Substitutions in a nanobody designed against a Solanum peptidylprolyl isomerase

Target, a Solanum peptidylprolyl isomerase (possibly just one domain of it): MSVMINNSILWVWNLNSVTEDEDIYTIFSRFEIVIFAQIIRDLETWDSHCYGFIEFEDNEACELAYFNMYNAIIDDRRIHVSFSHETILNIQQDNNQHE

Starting nanobody and first reference, numbered sequentially rather than by an antibody scheme: EVQLVESGGGLVQAGGSLRLSCAASGFTISKSVTTWYRQAPGKEREWVAAIFGDGDTPYADSVKGRFTISRDNSKNTVYLQMNSLKPEDTAVYYCNVLVFTTLRDYLDYWGQGTQVTVSS

Every structure and effect described here is a computed prediction, and no binding was measured.

1. Q: The binder's Phe100, in CDR3, rests against target Trp11, Phe53 and Ile88, while its Asp54 and Asn96 only graze target His85 and His49, respectively. What follows from glutamine in place of Asp54, serine in place of Asn96 and tyrosine in place of Phe100? A: The set is predicted to weaken binding greatly and is dropped. No reliable pose emerges. Tyrosine's hydroxyl may suit the nonpolar patch poorly, but the three effects cannot be separated.

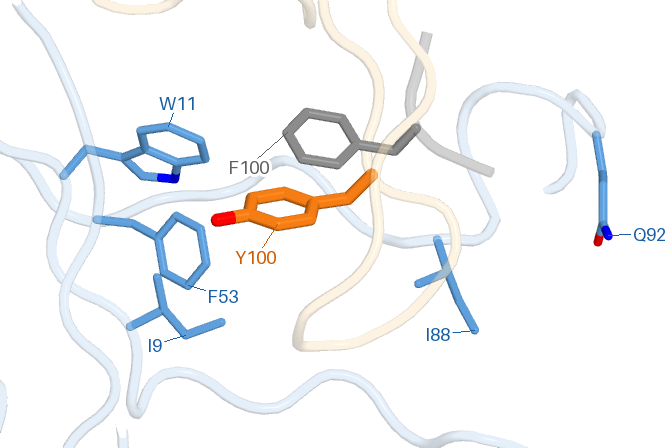
Tyrosine in place of Phe100 near target Trp11, Phe53 and Ile88, with the old side chain gray, the new one orange and target residues blue. Here and below, any dashes link polar atoms that lie close in one sampled model; a bond that most other predictions lack is treated as absent in the text.

2. Q: Binder Val33, in CDR1, has no lasting contact with the target. What does isoleucine in place of Val33 do? A: Predicted binding is essentially unchanged, so the reference stays. The longer side chain reaches target Trp11 and Thr87, with no evident benefit.

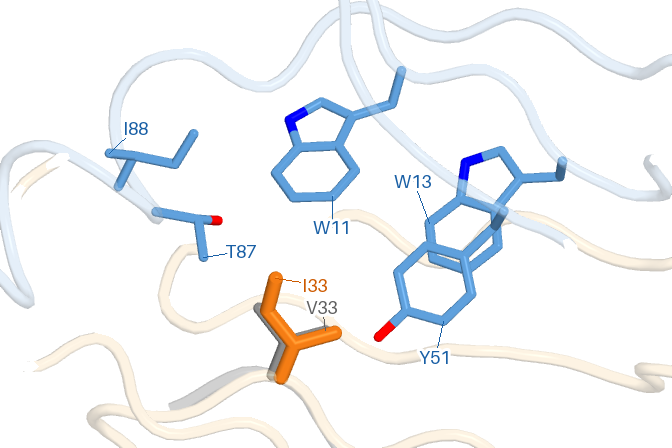
Isoleucine in place of Val33, with target Trp11, Trp13, Tyr51 and Thr87.

3. Q: In CDR2, binder Phe52 lies on target Trp11 and Trp13, and binder Asp56 brushes target Ser82, Phe83 and His85. In CDR3, binder Tyr106 meets target Ile40 and Leu43 and hydrogen-bonds to the backbone of target Arg41. What about leucine in place of Phe52, tyrosine in place of Asp56 and lysine in place of Tyr106? A: Together they are predicted to weaken binding, and none is kept. The pose is too uncertain to interpret, though removing two interface rings is a plausible cost.

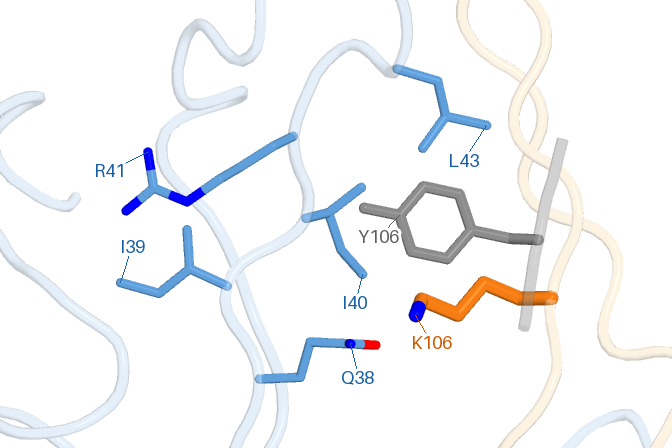
Lysine in place of Tyr106, with target Ile40, Arg41 and Leu43.

4. Q: Binder Arg104, in CDR3, touches target Phe36, forms a salt bridge with target Glu55 and hydrogen-bonds through the backbone with target Gln38. Binder Thr35, in CDR1, skims target Trp13 and Tyr51. How do lysine in place of Thr35, glutamine in place of Phe100 and tryptophan in place of Arg104 fare? A: They are predicted to weaken binding severely and are discarded. Again there is no dependable pose. As in trial 1, a more polar residue at binder position 100 may contribute.

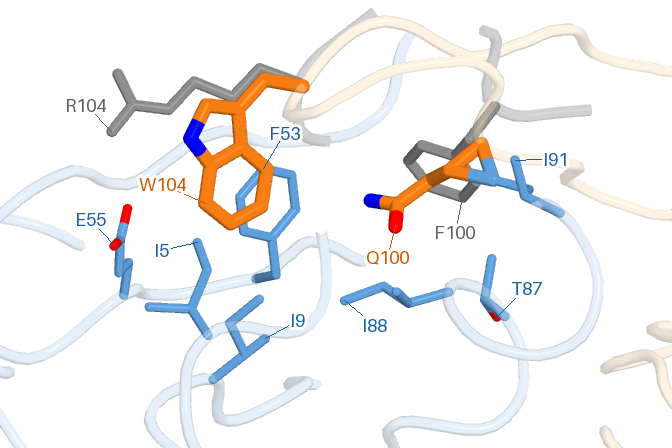
Glutamine in place of Phe100 and tryptophan in place of Arg104, with target Phe53, Glu55 and Ile88.

5. Q: Within CDR3, binder Asn96 grazes target His49, binder Leu98 contacts target Ile40 and Tyr51, and binder Arg104 pairs with target Glu55. What comes of aspartate in place of Asn96, alanine in place of Leu98 and isoleucine in place of Arg104? A: Predicted binding stays about level, and the reference stands. The aspartate meets target His49 and hydrogen-bonds to target Tyr51, which the alanine hardly reaches. The isoleucine keeps the contacts with target Phe36 and Gln38. The salt bridge seems dispensable here, though gains may be masking losses.

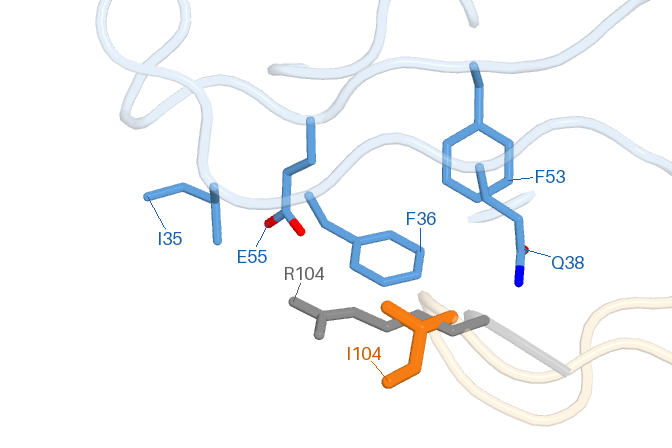
Isoleucine in place of Arg104, with target Phe36, Gln38 and Glu55.

6. Q: Binder Lys31, in CDR1, and Thr101, in CDR3, skim a target helix, the first at Ile91 and Asn95 and the second at Gln92. What happens with serine in place of Lys31 and leucine in place of Thr101? A: The pair is predicted to strengthen binding and becomes the reference. The serine makes no lasting contact, and the leucine just brushes target Ile91. Binder Asp56 gains a hydrogen bond to target Ser82, binder Phe100 trades target Ile88 for Ile40, and binder Arg104 loses its bond with target Gln38. The benefit may be indirect and cannot be assigned to either substitution.

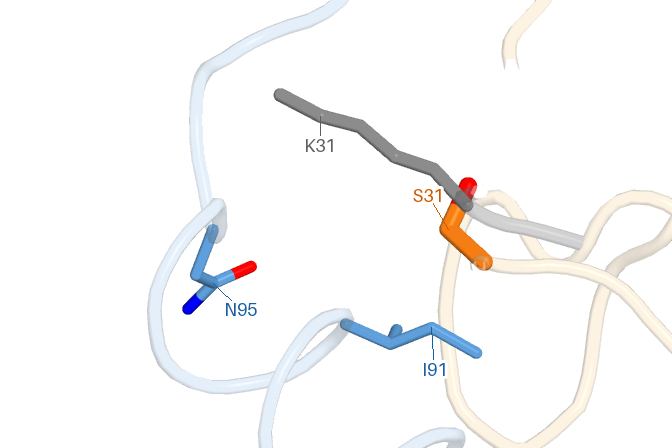
Serine in place of Lys31, with target Ile91 and Asn95.

7. Q: Binder Leu98 sits against target Ile40 and Tyr51. What is the effect of valine in place of Leu98? A: This substitution alone is predicted to strengthen binding, and it joins the reference. Valine keeps target Ile40 but lets go of target Tyr51. The contacts do not explain the gain; perhaps valine fits more easily while still reaching the isoleucine, which the alanine of trial 5 does not.

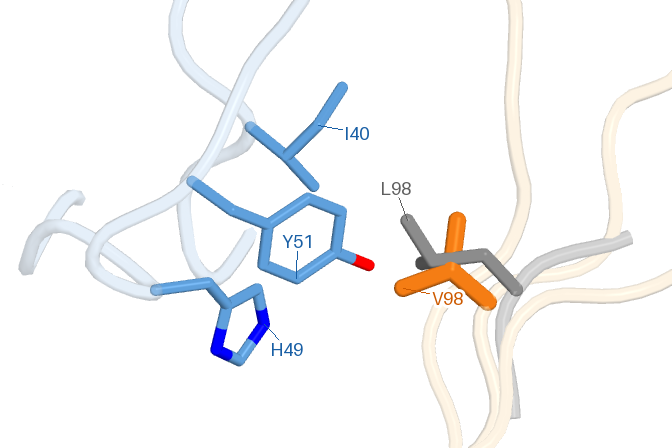
Valine in place of Leu98, with target Ile40, His49 and Tyr51.

8. Q: Binder Phe52 covers target Trp11 and Trp13. In CDR3, binder Leu103 nestles against target Ile9, Phe53 and Ile88, and binder Asp108 touches target Leu43 and hydrogen-bonds to target His49, close to the like charge of target Asp42. What do proline in place of Phe52, valine in place of Leu103 and tyrosine in place of Asp108 do? A: The combination is predicted to weaken binding and is set aside. The pose moves, the proline loses both tryptophans and the valine retains only target Phe53. The tyrosine removes the charge repulsion and bonds to the backbone of target Leu43, but lost nonpolar packing probably outweighs this.

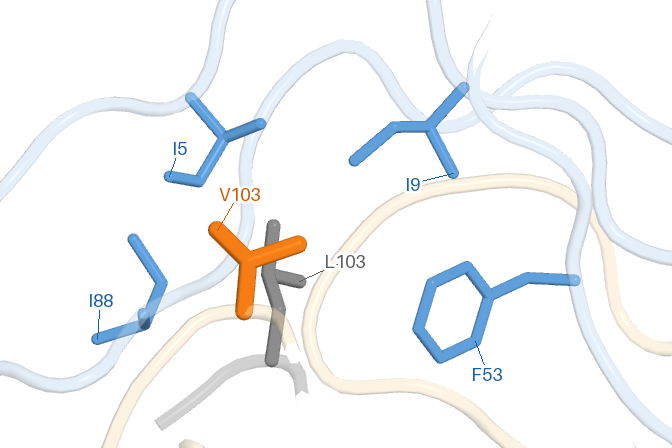
Valine in place of Leu103, with target Ile9, Phe53 and Ile88.

9. Q: Binder Asp54, in CDR2, now lies near the like charge of target Glu86. Binder Tyr106 spans target Ile40, Arg41 and Leu43, and binder Leu107 grazes that same leucine. What results from serine in place of Asp54, tryptophan in place of Tyr106 and threonine in place of Leu107? A: They are predicted to weaken binding sharply, so the reference holds. The serine and threonine make only glancing contacts. The tryptophan keeps target Ile40 and the backbone bond and adds target Gln38, but both it and binder Asp108 lose target Leu43, which may explain part of the decline.

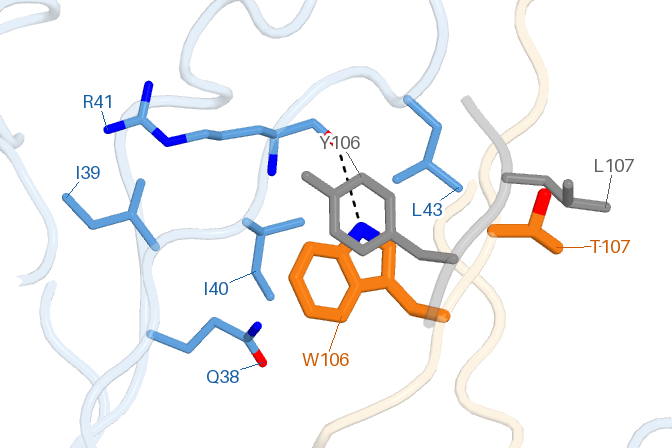
Tryptophan in place of Tyr106 and threonine in place of Leu107, with target Gln38, Ile40, Arg41 and Leu43.

10. Q: Binder Asp54 neighbors target Glu86, binder Leu103 contacts target Ile9, Phe53 and Ile88, and binder Arg104 meets target Phe36 and Glu55. What about asparagine in place of Asp54, glycine in place of Leu103 and tyrosine in place of Arg104? A: This variant is predicted to weaken binding greatly and is not kept. The asparagine bonds to the backbone of target Phe83, and the tyrosine lies on target Phe36 and Phe53 and bonds to target Glu55 and Gln38. Glycine, however, loses all the leucine's packing and may loosen the loop, making it the likeliest cause.

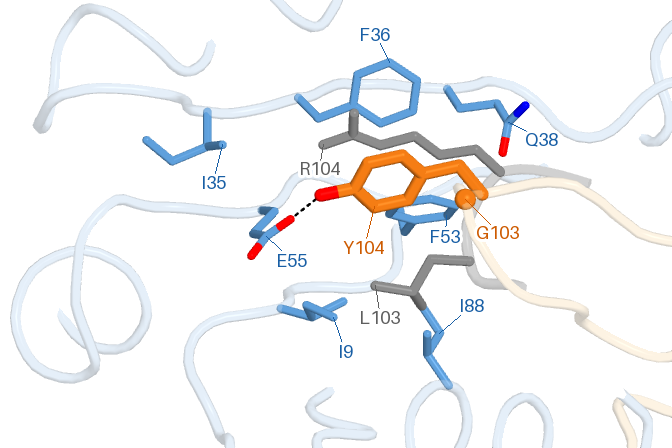
Tyrosine in place of Arg104 and glycine in place of Leu103, with target Ile9, Phe36, Phe53, Glu55 and Ile88.

11. Q: Binder Asp54 is near target Glu86, and binder Asn96 scarcely reaches target His49. How do leucine in place of Asp54 and arginine in place of Asn96 perform? A: The pair is predicted to weaken binding by a wide margin and is dropped. The arginine presses on target His49, while the leucine only skims target Glu86. The binder shifts, losing hydrogen bonds from its Asp56 to target Ser82 and from its Trp110 to target Asp42. Arginine's bulk may be displacing it.

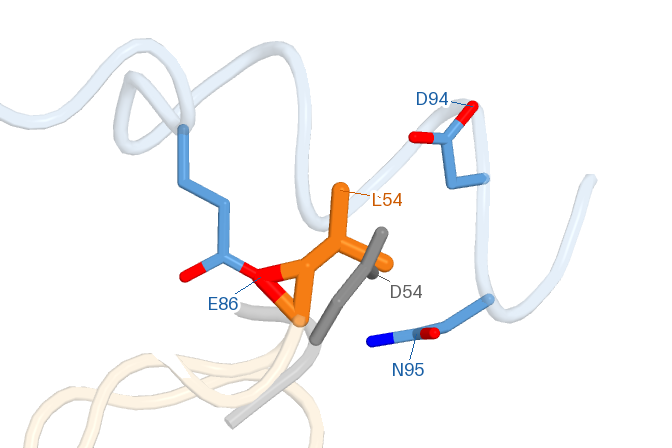
Leucine in place of Asp54 near target Glu86, with the reference binder laid onto the variant's pose.

12. Q: Binder Leu103, Arg104 and Tyr106 meet target residues including Phe53, Glu55 and Ile40, respectively. What follows from lysine in place of Leu103, aspartate in place of Arg104 and serine in place of Tyr106? A: These are predicted to weaken binding heavily, and the reference remains. No trustworthy pose is found. Placing a charge on a nonpolar patch, facing a glutamate with an aspartate and removing a ring could each contribute.

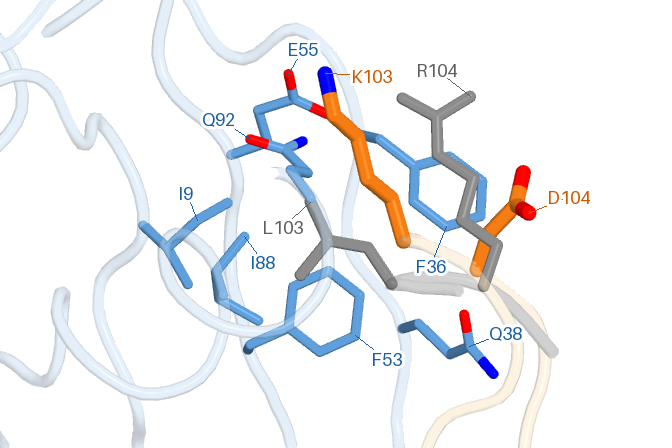
Lysine in place of Leu103 and aspartate in place of Arg104, laid onto the reference pose, with target Ile9, Phe36, Phe53 and Glu55.

13. Q: Binder Asp54 sits close to the negative charge of target Glu86. What does glutamate in place of Asp54 do? A: It makes no real difference to predicted binding and is not adopted. The glutamate brushes target Thr87 instead, and binder Asp56 switches its hydrogen bond from target Ser82 to His80. The nearby like charge seems to cost little.

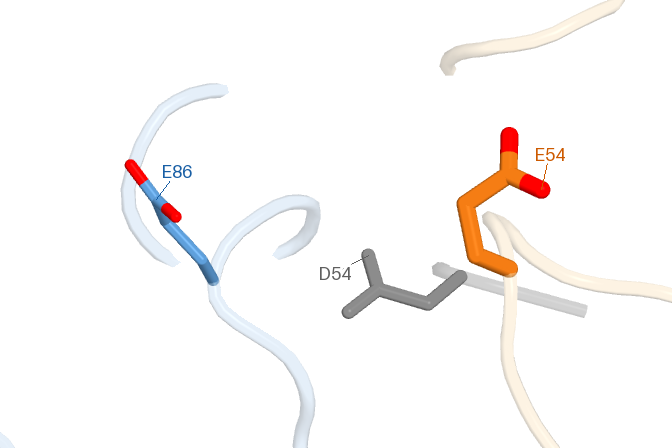
Glutamate in place of Asp54, with target Glu86.

14. Q: Binder Thr35 grazes target Tyr51, and binder Phe52 lies on target Trp11 and Trp13. What comes of lysine in place of Thr35 and isoleucine in place of Phe52? A: They are predicted to weaken binding greatly, and neither is kept. The lysine hydrogen-bonds to target Tyr51 and the isoleucine retains both tryptophans, yet contacts elsewhere with target Trp13, His80 and Asp42 disappear. A long, charged side chain may be hard to bury at binder position 35, which would also fit trial 4.

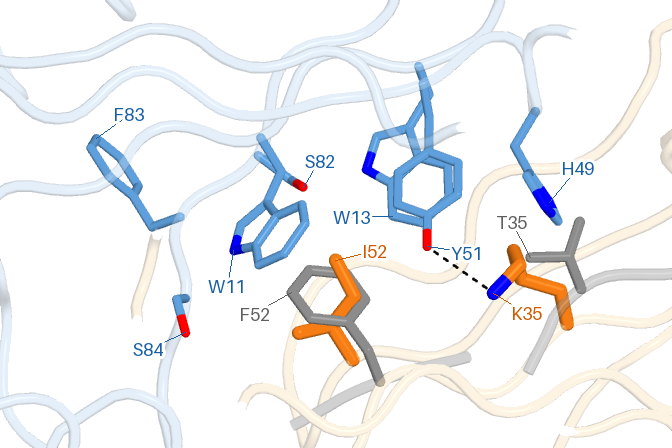
Isoleucine in place of Phe52 and lysine in place of Thr35, with target Trp11, Trp13 and Tyr51.

15. Q: In the current reference, binder Val33 touches target Trp13 and Tyr51. What does isoleucine in place of Val33 do in this setting? A: Predicted binding again hardly moves, so valine stays. Isoleucine adds target Trp11 to those contacts, apparently too little to matter alone.

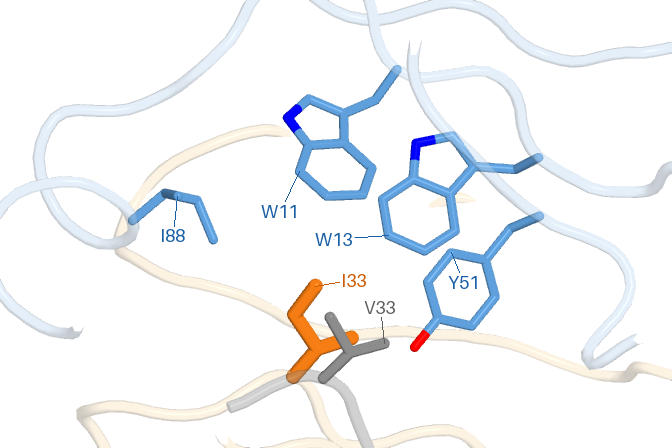
Isoleucine in place of Val33, with target Trp11, Trp13 and Tyr51.

16. Q: Binder Tyr106 lies against target Ile40 and Leu43 and bonds to the backbone of target Arg41. What is the effect of valine in place of Tyr106? A: On its own it is predicted to weaken binding, and tyrosine is retained. Valine only skims target Leu43, and binder Asp108 loses that residue too. This target loop seems to need both the reach of the ring and its hydrogen bond.

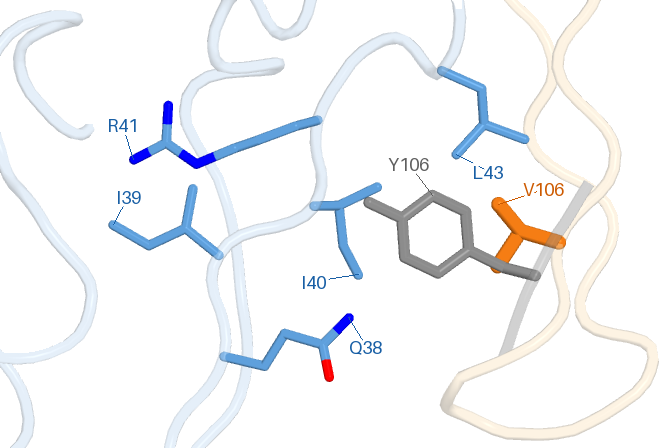
Valine in place of Tyr106, with target Ile40, Arg41 and Leu43.

17. Q: Binder Ser31 has no lasting contact, binder Val33 meets target Trp13 and Tyr51, and binder Ala50, in CDR2, also touches target Trp13. What about glycine in place of Ser31, isoleucine in place of Val33 and serine in place of Ala50? A: The set is predicted to strengthen binding and becomes the reference. The glycine grazes target Thr87, the isoleucine adds target Trp11, and the serine stays on target Trp13. Binder Asp56 also settles against target Ser82. Since isoleucine alone is neutral, the gain probably needs at least one of the other substitutions, though the contacts do not show which.

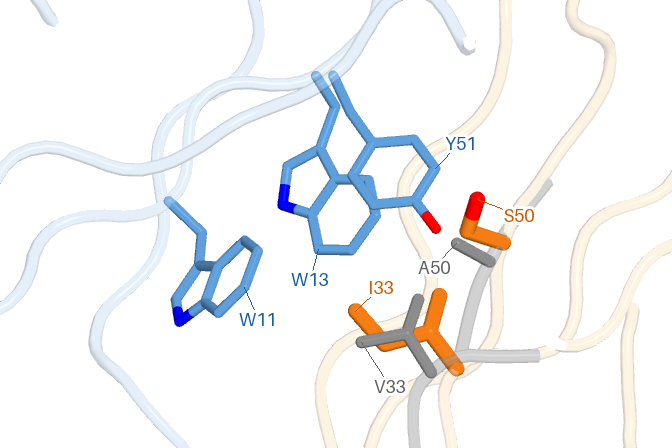
Isoleucine in place of Val33 and serine in place of Ala50, with target Trp11, Trp13 and Tyr51.

18. Q: Binder Phe52 now contacts target Trp11, Trp13, Ser84 and Ile88. Binder Asp56 bonds to target Ser82, and binder Asp108 bonds to target His49 near target Asp42. How do serine in place of Phe52, glutamate in place of Asp56 and tyrosine in place of Asp108 fare? A: They are predicted to weaken binding and are discarded. The serine keeps only target Trp13, and the glutamate touches target Ser82 without bonding. The tyrosine bonds to target Asp42 and the backbone of target Leu43 and Glu44, but no longer to target His49. As in trial 8, losing the phenylalanine may outweigh whatever the tyrosine offers.

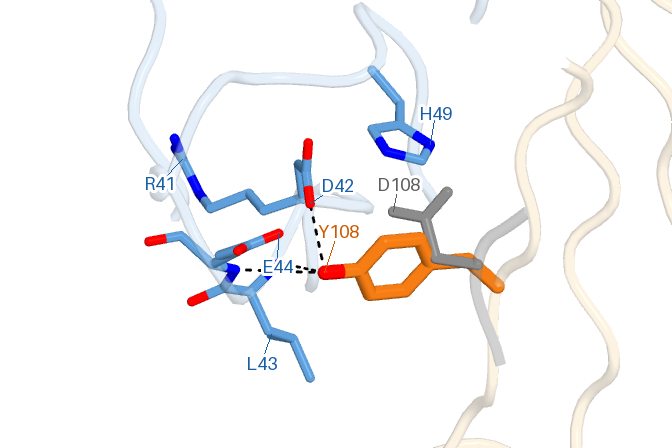
Tyrosine in place of Asp108, with target Asp42, Leu43, Glu44 and His49.

19. Q: Binder Ile33 touches target Trp11, Trp13 and Tyr51, and binder Tyr106 holds target Ile40, Arg41 and Leu43. What happens with valine in place of Ile33 and phenylalanine in place of Tyr106? A: The pair is predicted to weaken binding, leaving the reference as it is. The valine gives up target Trp11. The phenylalanine keeps the packing but, lacking a hydroxyl, loses the bond to the backbone of target Arg41. That bond is the likelier cause, given the neutral swaps at binder position 33, but it is not isolated.

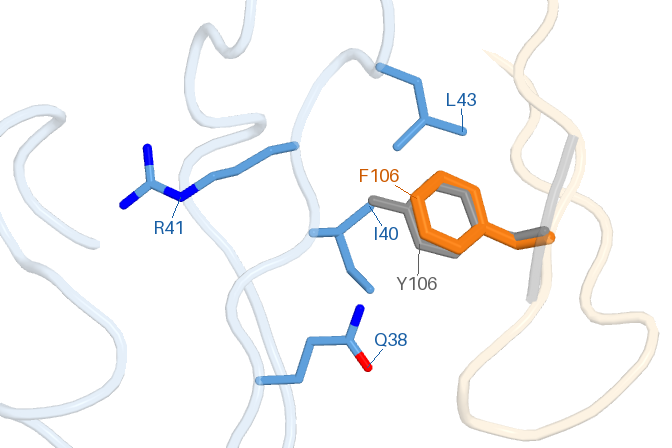
Phenylalanine in place of Tyr106, with target Ile40, Arg41 and Leu43.

The best design is the reference from trial 17: EVQLVESGGGLVQAGGSLRLSCAASGFTISGSITTWYRQAPGKEREWVASIFGDGDTPYADSVKGRFTISRDNSKNTVYLQMNSLKPEDTAVYYCNVVVFLTLRDYLDYWGQGTQVTVSS

It has glycine in place of Lys31, isoleucine in place of Val33, serine in place of Ala50, valine in place of Leu98 and leucine in place of Thr101. Together these are predicted to strengthen binding greatly over the start, and the interface is modelled with confidence.

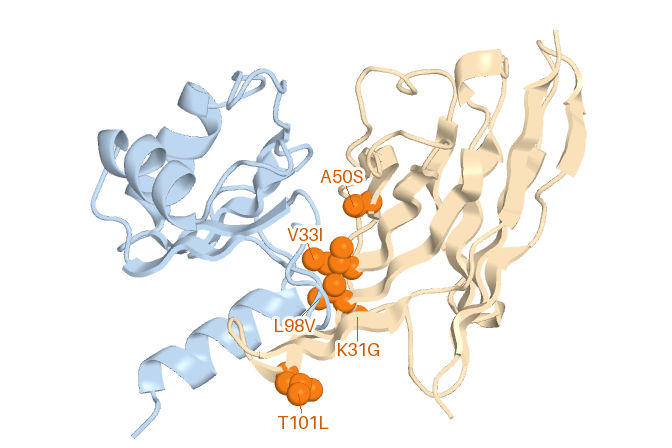
The final complex, with the target pale blue, the binder pale orange and side chains that differ from the start as orange spheres.

The predictions favor a binder that covers this target's exposed strands with nonpolar side chains. Binder Ile33, Trp47, Phe52 and Pro58 gather around target Trp13, and binder Phe100 meets target Trp11, Ile40 and Ile91. Binder Leu103 covers target Ile9 and Phe53, and a compact valine at binder position 98 suits target Ile40. Tyrosine is favored at binder position 106, where it both packs and bonds to the backbone of target Arg41. Polar contacts complete the modelled interface: binder Tyr37 and Asp108 with target His49, binder Trp110 with target Asp42, binder Asp56 with target Ser82, and binder Asp61 with target Arg78.

The predictions disfavor replacing binder Tyr106. On the less certain evidence of combined substitutions, they also disfavor losing the ring at binder position 52, adding polarity at 100, shrinking or charging 103, and putting long positive side chains at 35 or 96. Removing like charges or adding hydrogen bonds does not appear to make up for lost nonpolar packing.